A tryptophan on a helix of the target, a STAS/SEC14 domain-containing protein from Dermatophilaceae, stood out in a site made largely of aliphatic side chains with a few charged neighbors. Its partner was a 63-residue minibinder that approached with two helices. All structures and outcomes here were computed, and no experiment supports these judgments of interface quality.

Target sequence: MVTTQIEPGTNVVTIEVGGDLGADEMAACRRTLEEVEAEHGSLRLLARYGDVDLTRIAPRAYLEDLENVPLVRHVERCAIVAHQRWVRAVSELGGRIVPGELRTFDRGETDAARAWLLS

Starting binder, the first baseline: HKTKAEIRAEASRRLIEIFKELAVHWGSLQAAGLSPDETDERVTEAVGDRADTLLSLWADIAA

The predicted pose of the binder on its target:
């Protein structure tokens, strides 16, 4: 399940990720991000991960036509909040090469993550 | 020379294949009876083992 919430008046979008990941939910999330980017010119993301089971991620959720949506270049800051170490490890490797700033946070550090995104 | 769009498409396909490999590993660990915490530890190791591949994929996208 993927849900999104826009922080009103800002370019911050909170994304909640857990359970099964479906293509429709990922597409809805992407549309929300595109709308915020179009309005503000850039994005900041708070991605909170619950228990993610790799065997339940639909492959098509990743194969949505990503080559036509260059959102990564518009993400100024991305905060990854996850208790699962594999999620943080993948995120940190990705953060080494993206143009924006990426930070990982443990469960219970959501307030710090939000404060950093709003600063 | 490939376009940036072609590089992104190839990187996306490669990333998905890596996640498929990790999912097979995850499933085999669950079948072996490992707890969620033990599974997380082993999959984290697998990410580390593939670190150069992941960095190469992201470098191609960033270029």
């Amino acid at each position: 399940m993927v849900t999104t919430q826009i922080e009103p008046g800002t370019n911050v979008v909170t994304i909640e990720v857990g359970g099964d990941l479906g293509a429709d939910e990922m597409a809805a999330c992407r549309r929300t991000l595109e709308e915020v980017e179009a309005e503000h010119g850039s994005l900041r993301l708070l991605a909170r991960y619950g228990d993610v089971d790799l065997t339940r991620i639909a492959p098509r959720a990743y194969l949505e036509d990503l080559e036509n949506v260059p959102l990564v270049r518009h993400v100024e800051r991305c905060a990854i909040v996850a208790h699962q170490r594999w999620v943080r490890a993948v995120s940190e490797l990705g953060g080494r090469i993206v143009p924006g700033e990426l930070r990982t946070f443990d469960r219970g550090e959501t307030d710090a993550a939000r404060a950093w995104l709003l600063s | 020379h490939k376009t940036k769009a072609e590089i992104r498409a190839e990187a996306s396909r490669r990333l998905i294949e890596i996640f498929k490999e990790l999912a097979v590993h995850w499933g085999s660990l669950q079948a072996a009876g490992l707890s969620p915490d033990e599974t997380d530890e082993r999959v984290t190791e697998a990410v580390g083992d593939r670190a150069d591949t992941l960095l190469s994929l992201w470098a191609d996208i960033a270029a």

The first mutant changed binder Gln30 to Ala in helix 1, where the glutamine grazed target Asp53 and Thr55. Predicted affinity held level, and the baseline was kept. Alanine made no lasting contact, suggesting that the glutamine contributed little.

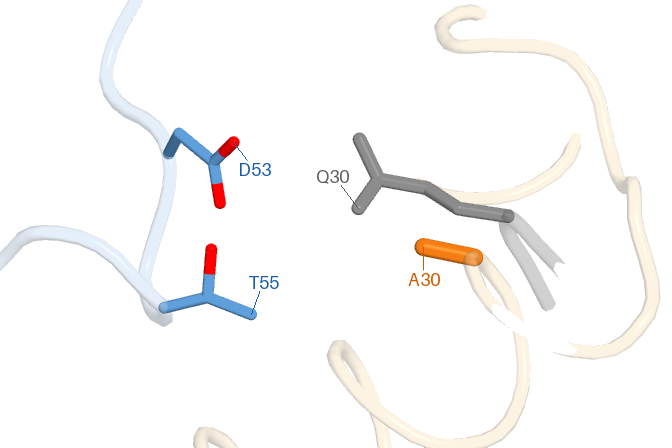
Gln30 to Ala beside target Asp53 and Thr55, with the old side chain gray, the new one orange and target residues blue. Dashes in these pictures mark polar contacts in a single prediction; the discussion ignores those that don't recur across predictions.

Ala23 to Glu in helix 1 was paired with Glu41 to Pro in helix 2. The alanine rested on target Leu54, and the glutamate brushed target Arg85. The calculation strongly disfavored the pair and gave no reliable pose. A charge against leucine or a proline within a helix could each have been responsible.

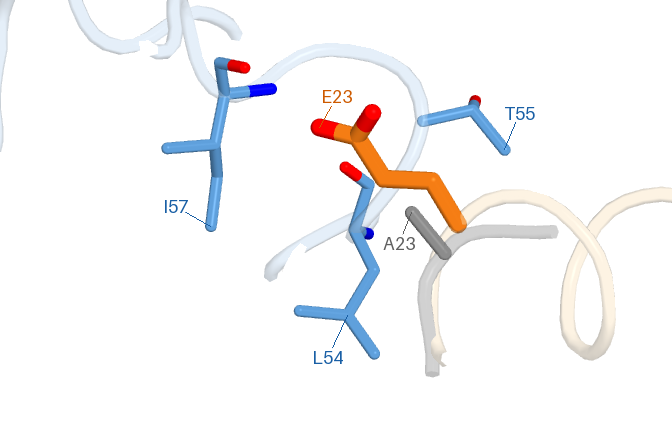
Ala23 to Glu, overlaid on the baseline pose, with target Leu54, Thr55 and Ile57.

Leu22 to Asp replaced a helix 1 residue in marginal contact with target Leu54. Predicted affinity fell, and the binder could not be placed with confidence. A carboxylate was probably costly in these nonpolar surroundings.

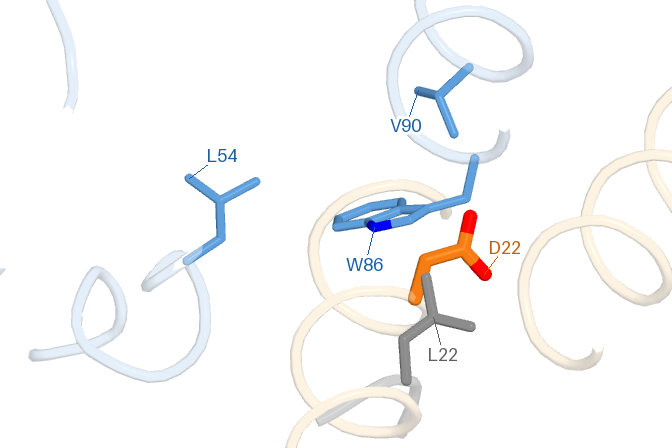
Leu22 to Asp with target Leu54, Trp86 and Val90.

Asp40 to Lys reversed a charge in helix 2. The aspartate lay against target Gln84 and Arg85 and hydrogen-bonded to the backbone of Arg85 and Trp86. This mutation was predicted to be highly damaging, and no dependable pose emerged. Aspartate likely capped the exposed amides at the start of a target helix, which lysine cannot do.

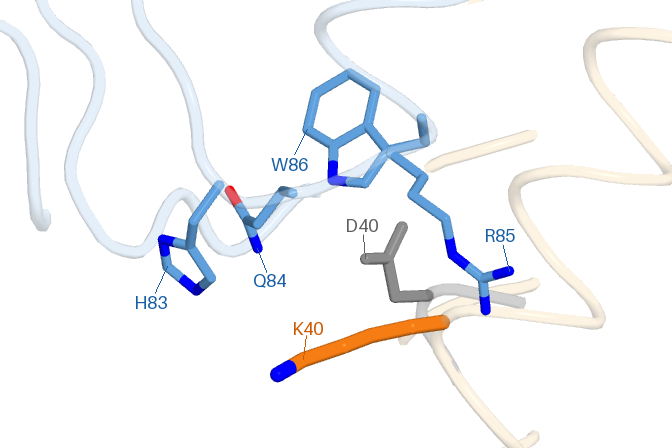
Asp40 to Lys, overlaid on the baseline pose, with target His83, Gln84, Arg85 and Trp86.

Trp26 to Arg in helix 1 came with Val43 to Trp in helix 2. Both original residues touched target Trp86, and Trp26 also met target Leu54 and hydrogen-bonded to Asp53. The mutant underperformed badly in silico, with its placement uncertain. Added charge or crowding around Trp86 was plausible, but the two effects could not be separated.

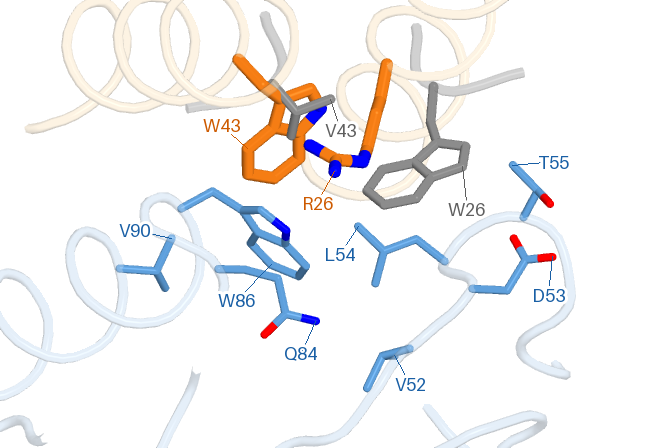
Trp26 to Arg and Val43 to Trp with target residues including Asp53, Leu54 and Trp86.

Leu55 to Val shortened a helix 2 side chain that leaned on target Leu93 and Arg96. Predicted affinity rose, and this became the baseline. Valine had no persistent contact in this model, but binder Val47 and Trp58 gained target Leu93, while binder Arg8 replaced Trp58 against Ile97. The smaller residue may have let its neighbors settle closer.

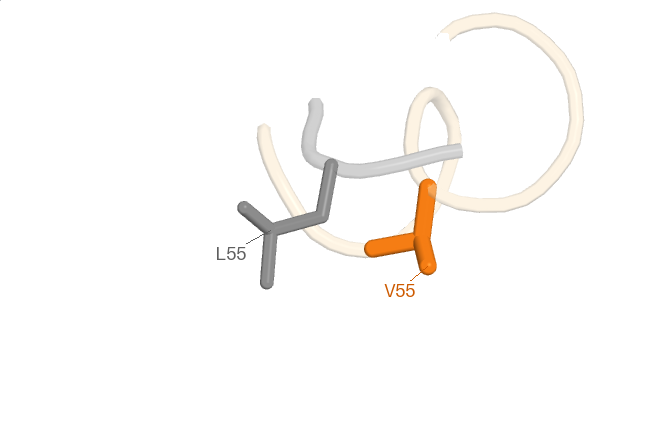
Leu55 to Val, with the old binder overlaid on the new pose and no target residue near enough to draw.

Leu22 to Asn put a neutral amide where the leucine skimmed target Leu54 and Val90. It was expected to reduce affinity sharply. Asparagine reached target Trp86, but binder Phe19 and Ala23 both lost target Leu54. Together with the aspartate result, this suggested that position 22 needed a hydrophobic residue to support nearby packing.

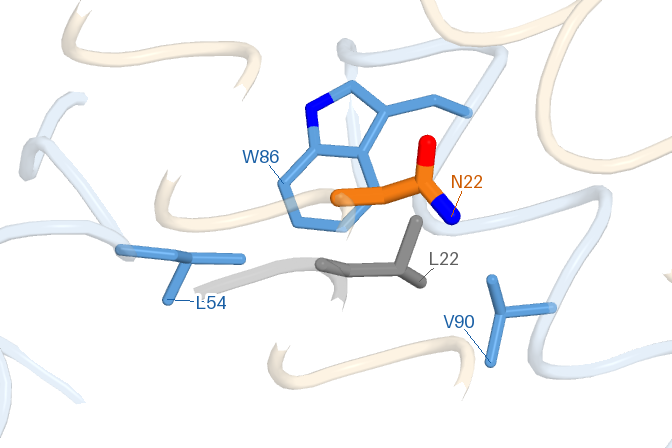
Leu22 to Asn with target Leu54, Trp86 and Val90.

Trp26 to Asn removed the large ring that contacted target Asp53, Leu54 and Trp86. The mutation was predicted to be tolerated, without displacing the baseline. The pose shifted, asparagine hydrogen-bonded to Trp86, and binder Ala23 also met that ring, while binder Arg8 left target Ile97 and Pro99 for Pro70. Gains and losses apparently balanced.

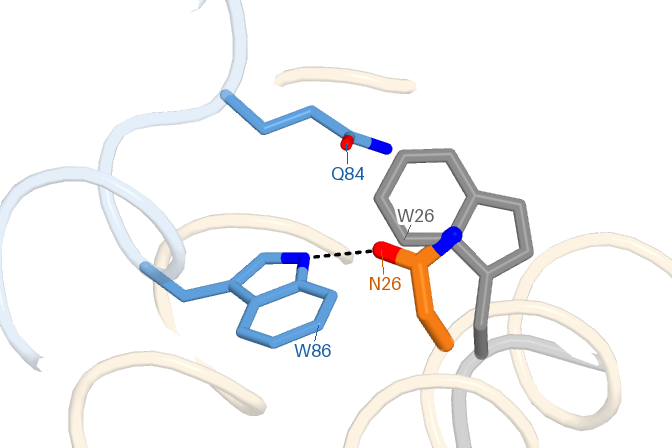
Trp26 to Asn, with the old binder overlaid on the new pose, beside target Gln84 and Trp86.

Lys20 to Gln in helix 1 was combined with Leu54 to Met in the binder's helix 2. The lysine just reached target Leu63, and the leucine sat against target Leu93. The calculation favored the mutant, so both mutations were carried forward. In a shifted pose, glutamine lightly touched target Pro59, and methionine grazed Val90 and Leu93. Binder Ile16 and Phe19 gained packing with target Tyr62, as did binder Glu41 with Arg85, while binder Arg8 lost Ile97 and Pro99. Better seating of helix 1 may have explained the gain, though neither mutation could be credited alone.

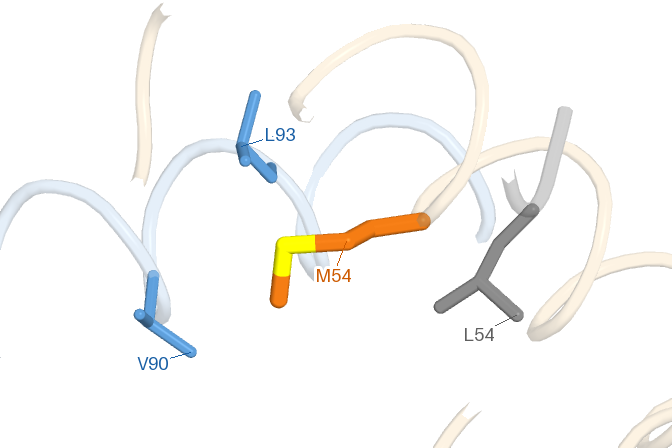
Binder Leu54 to Met, with the old binder overlaid on the new pose, beside target Val90 and Leu93.

Thr44 to Glu altered a helix 2 residue that lay on target Trp86 and hydrogen-bonded to its backbone. The mutant underperformed in silico. Glutamate still touched Trp86 and formed a salt bridge with target Arg85, but the backbone bond vanished, as did one between binder Ala62 and target Arg73. The salt bridge seemed a poor exchange for those bonds.

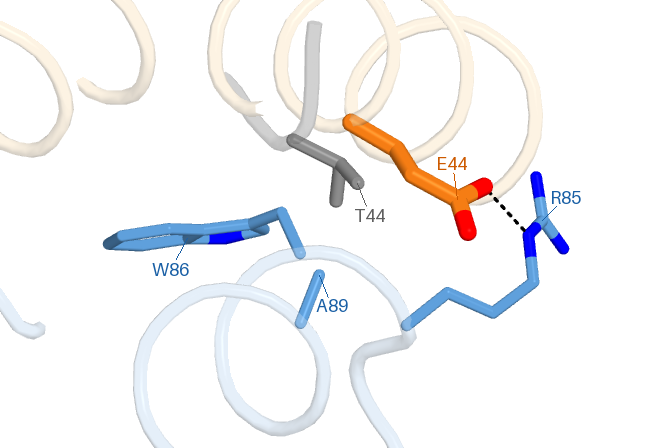
Thr44 to Glu with target Arg85, Trp86 and Ala89.

Trp26 to Gln replaced an indole that now hydrogen-bonded to target Asp53 and touched Leu54, Thr55 and Trp86. It was predicted to be advantageous and joined the baseline. Glutamine kept the Asp53 bond and Leu54 packing and added a hydrogen bond to the Leu54 backbone, while binder Ala23 gained target Thr55. One methylene longer than asparagine, it probably had the reach to pair with this loop, although the two amides were tested on different baselines.

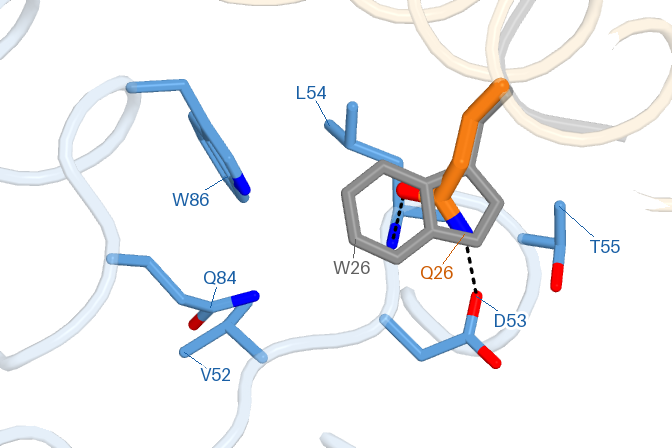
Trp26 to Gln with target residues including Asp53, Leu54, Thr55 and Trp86.

Glu41 to Asp shortened a helix 2 acid that by then only brushed target Arg85. Predicted affinity was essentially unchanged, and glutamate stayed. Binder Asp41 and Asp37 both formed salt bridges with Arg85, which perhaps added little because water competes for exposed charges.

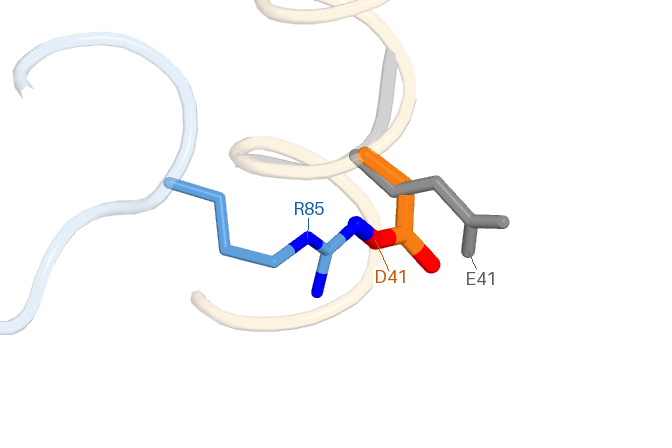
Glu41 to Asp with target Arg85.

Ala51 to Leu enlarged a helix 2 residue resting on target Leu93. Predicted affinity fell steeply. Leucine still met Leu93, but binder Met54 and Trp58 lost target Val90, and binder Ala23 lost Thr55. Despite new contacts elsewhere, the extra bulk likely wedged the surfaces apart.

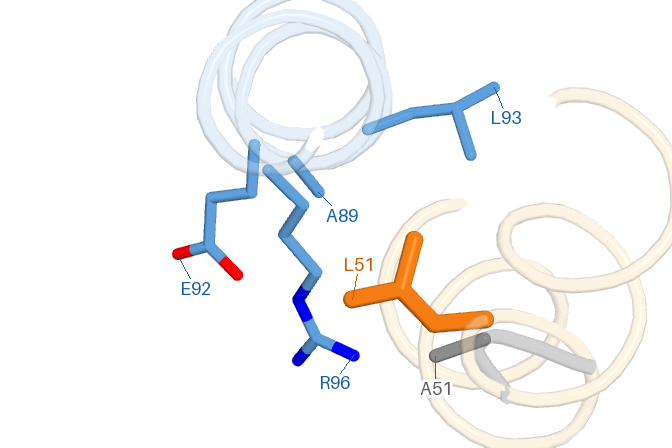
Ala51 to Leu with target Ala89, Glu92, Leu93 and Arg96.

Ser28 to Ala changed a helix 1 position with no regular target contact. The calculation was indifferent, so the baseline stood. Alanine likewise stayed out of the interface.

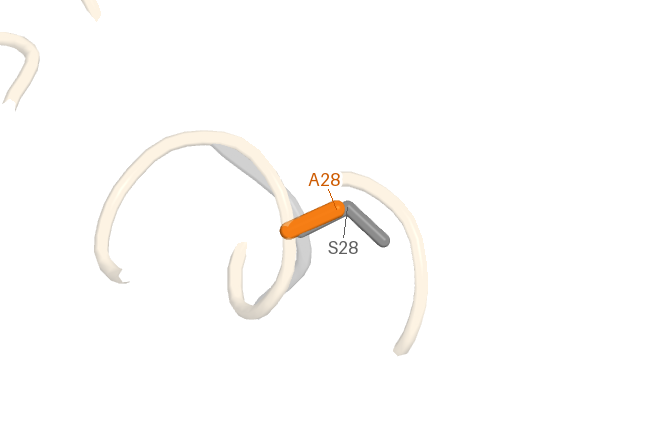
Ser28 to Ala, with no target residue near enough to draw.

Ala59 to Thr added a branched side chain where helix 2 grazed target Ile97. It was neutral in silico and was not retained. Threonine made the same faint contact, consistent with a peripheral position.

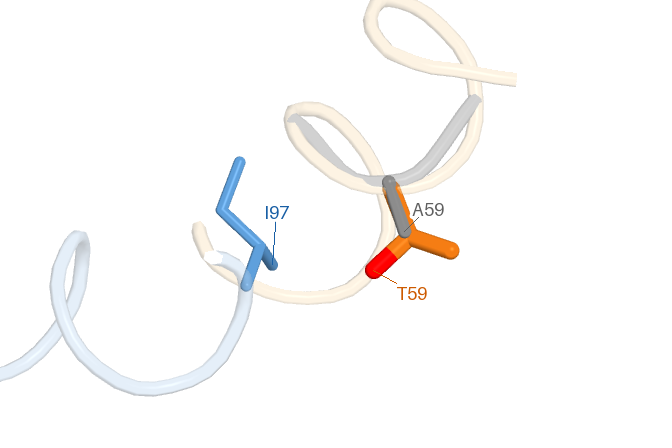
Ala59 to Thr with target Ile97.

Asp52 to Ser replaced a helix 2 acid that formed a salt bridge with target Arg96. It was predicted to be tolerated, leaving the baseline in place. Serine had no stable partner, so the bridge appeared dispensable.

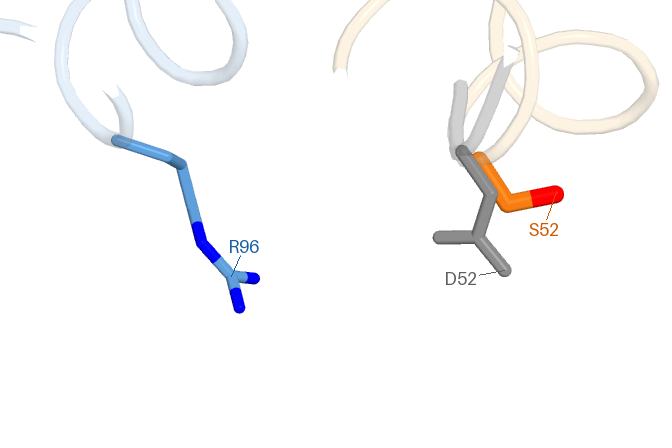
Asp52 to Ser with target Arg96.

Asp52 to Gln exchanged the same partner of target Arg96 for a longer, neutral residue. Predicted affinity hardly moved, and aspartate was kept. Glutamine only skimmed Arg96, again implying that the charge pair was worth little.

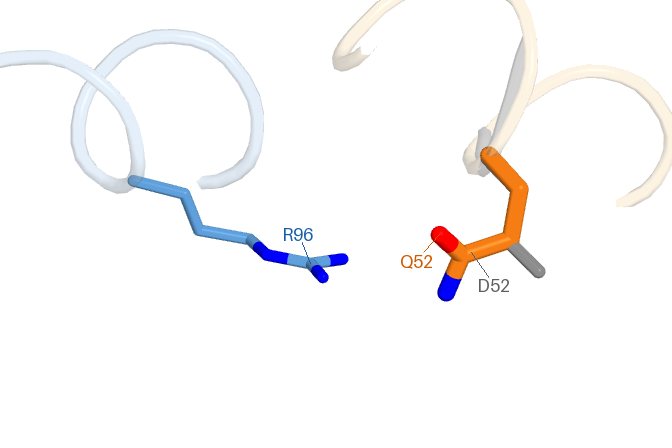
Asp52 to Gln with target Arg96.

The best design carried Lys20 to Gln, Trp26 to Gln, Leu54 to Met and Leu55 to Val. It far outperformed the start in silico, and its interface was predicted with confidence.

Final binder: HKTKAEIRAEASRRLIEIFQELAVHQGSLQAAGLSPDETDERVTEAVGDRADTMVSLWADIAA

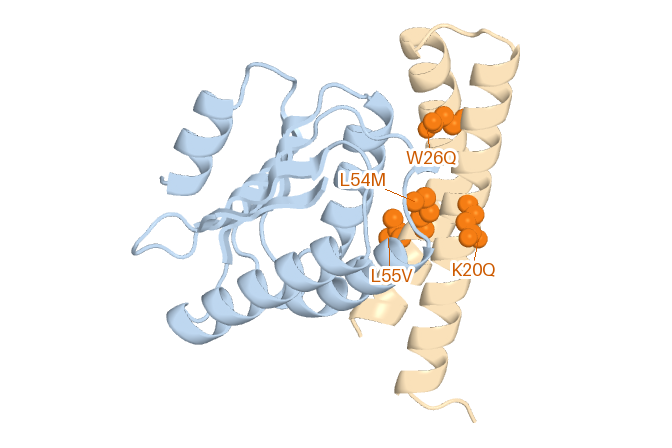
The final complex, with the target pale blue, the binder pale orange and side chains that differ from the start as orange spheres.

Overall, the predictions favored a binder that hydrogen-bonded to the target's backbone. Binder Asp40 and Thr44 supplied short, oxygen-bearing side chains at target Arg85 and Trp86, and binder Gln26 offered an amide to the loop at Asp53 and Leu54. Hydrophobic packing carried most of the remaining modelled interface, though several of these positions were never varied alone. On helix 1, Ile16 and Phe19 covered target Tyr62, and Ala23 met target Leu54. On helix 2, Val43, Val47, Ala51, Met54, Val55 and Trp58 lined the target helix from Trp86 to Ile97 in the final model.

The calculations preferred a small residue at binder position 51, valine over leucine at 55 and a hydrophobic residue at 22. They disfavored lysine at 40, glutamate at 44 and the pairings of Glu23 with Pro41 and Arg26 with Trp43. Positions 28, 30, 52 and 59 accepted the replacements tried, and salt bridges to target Arg85 or Arg96 brought little predicted affinity.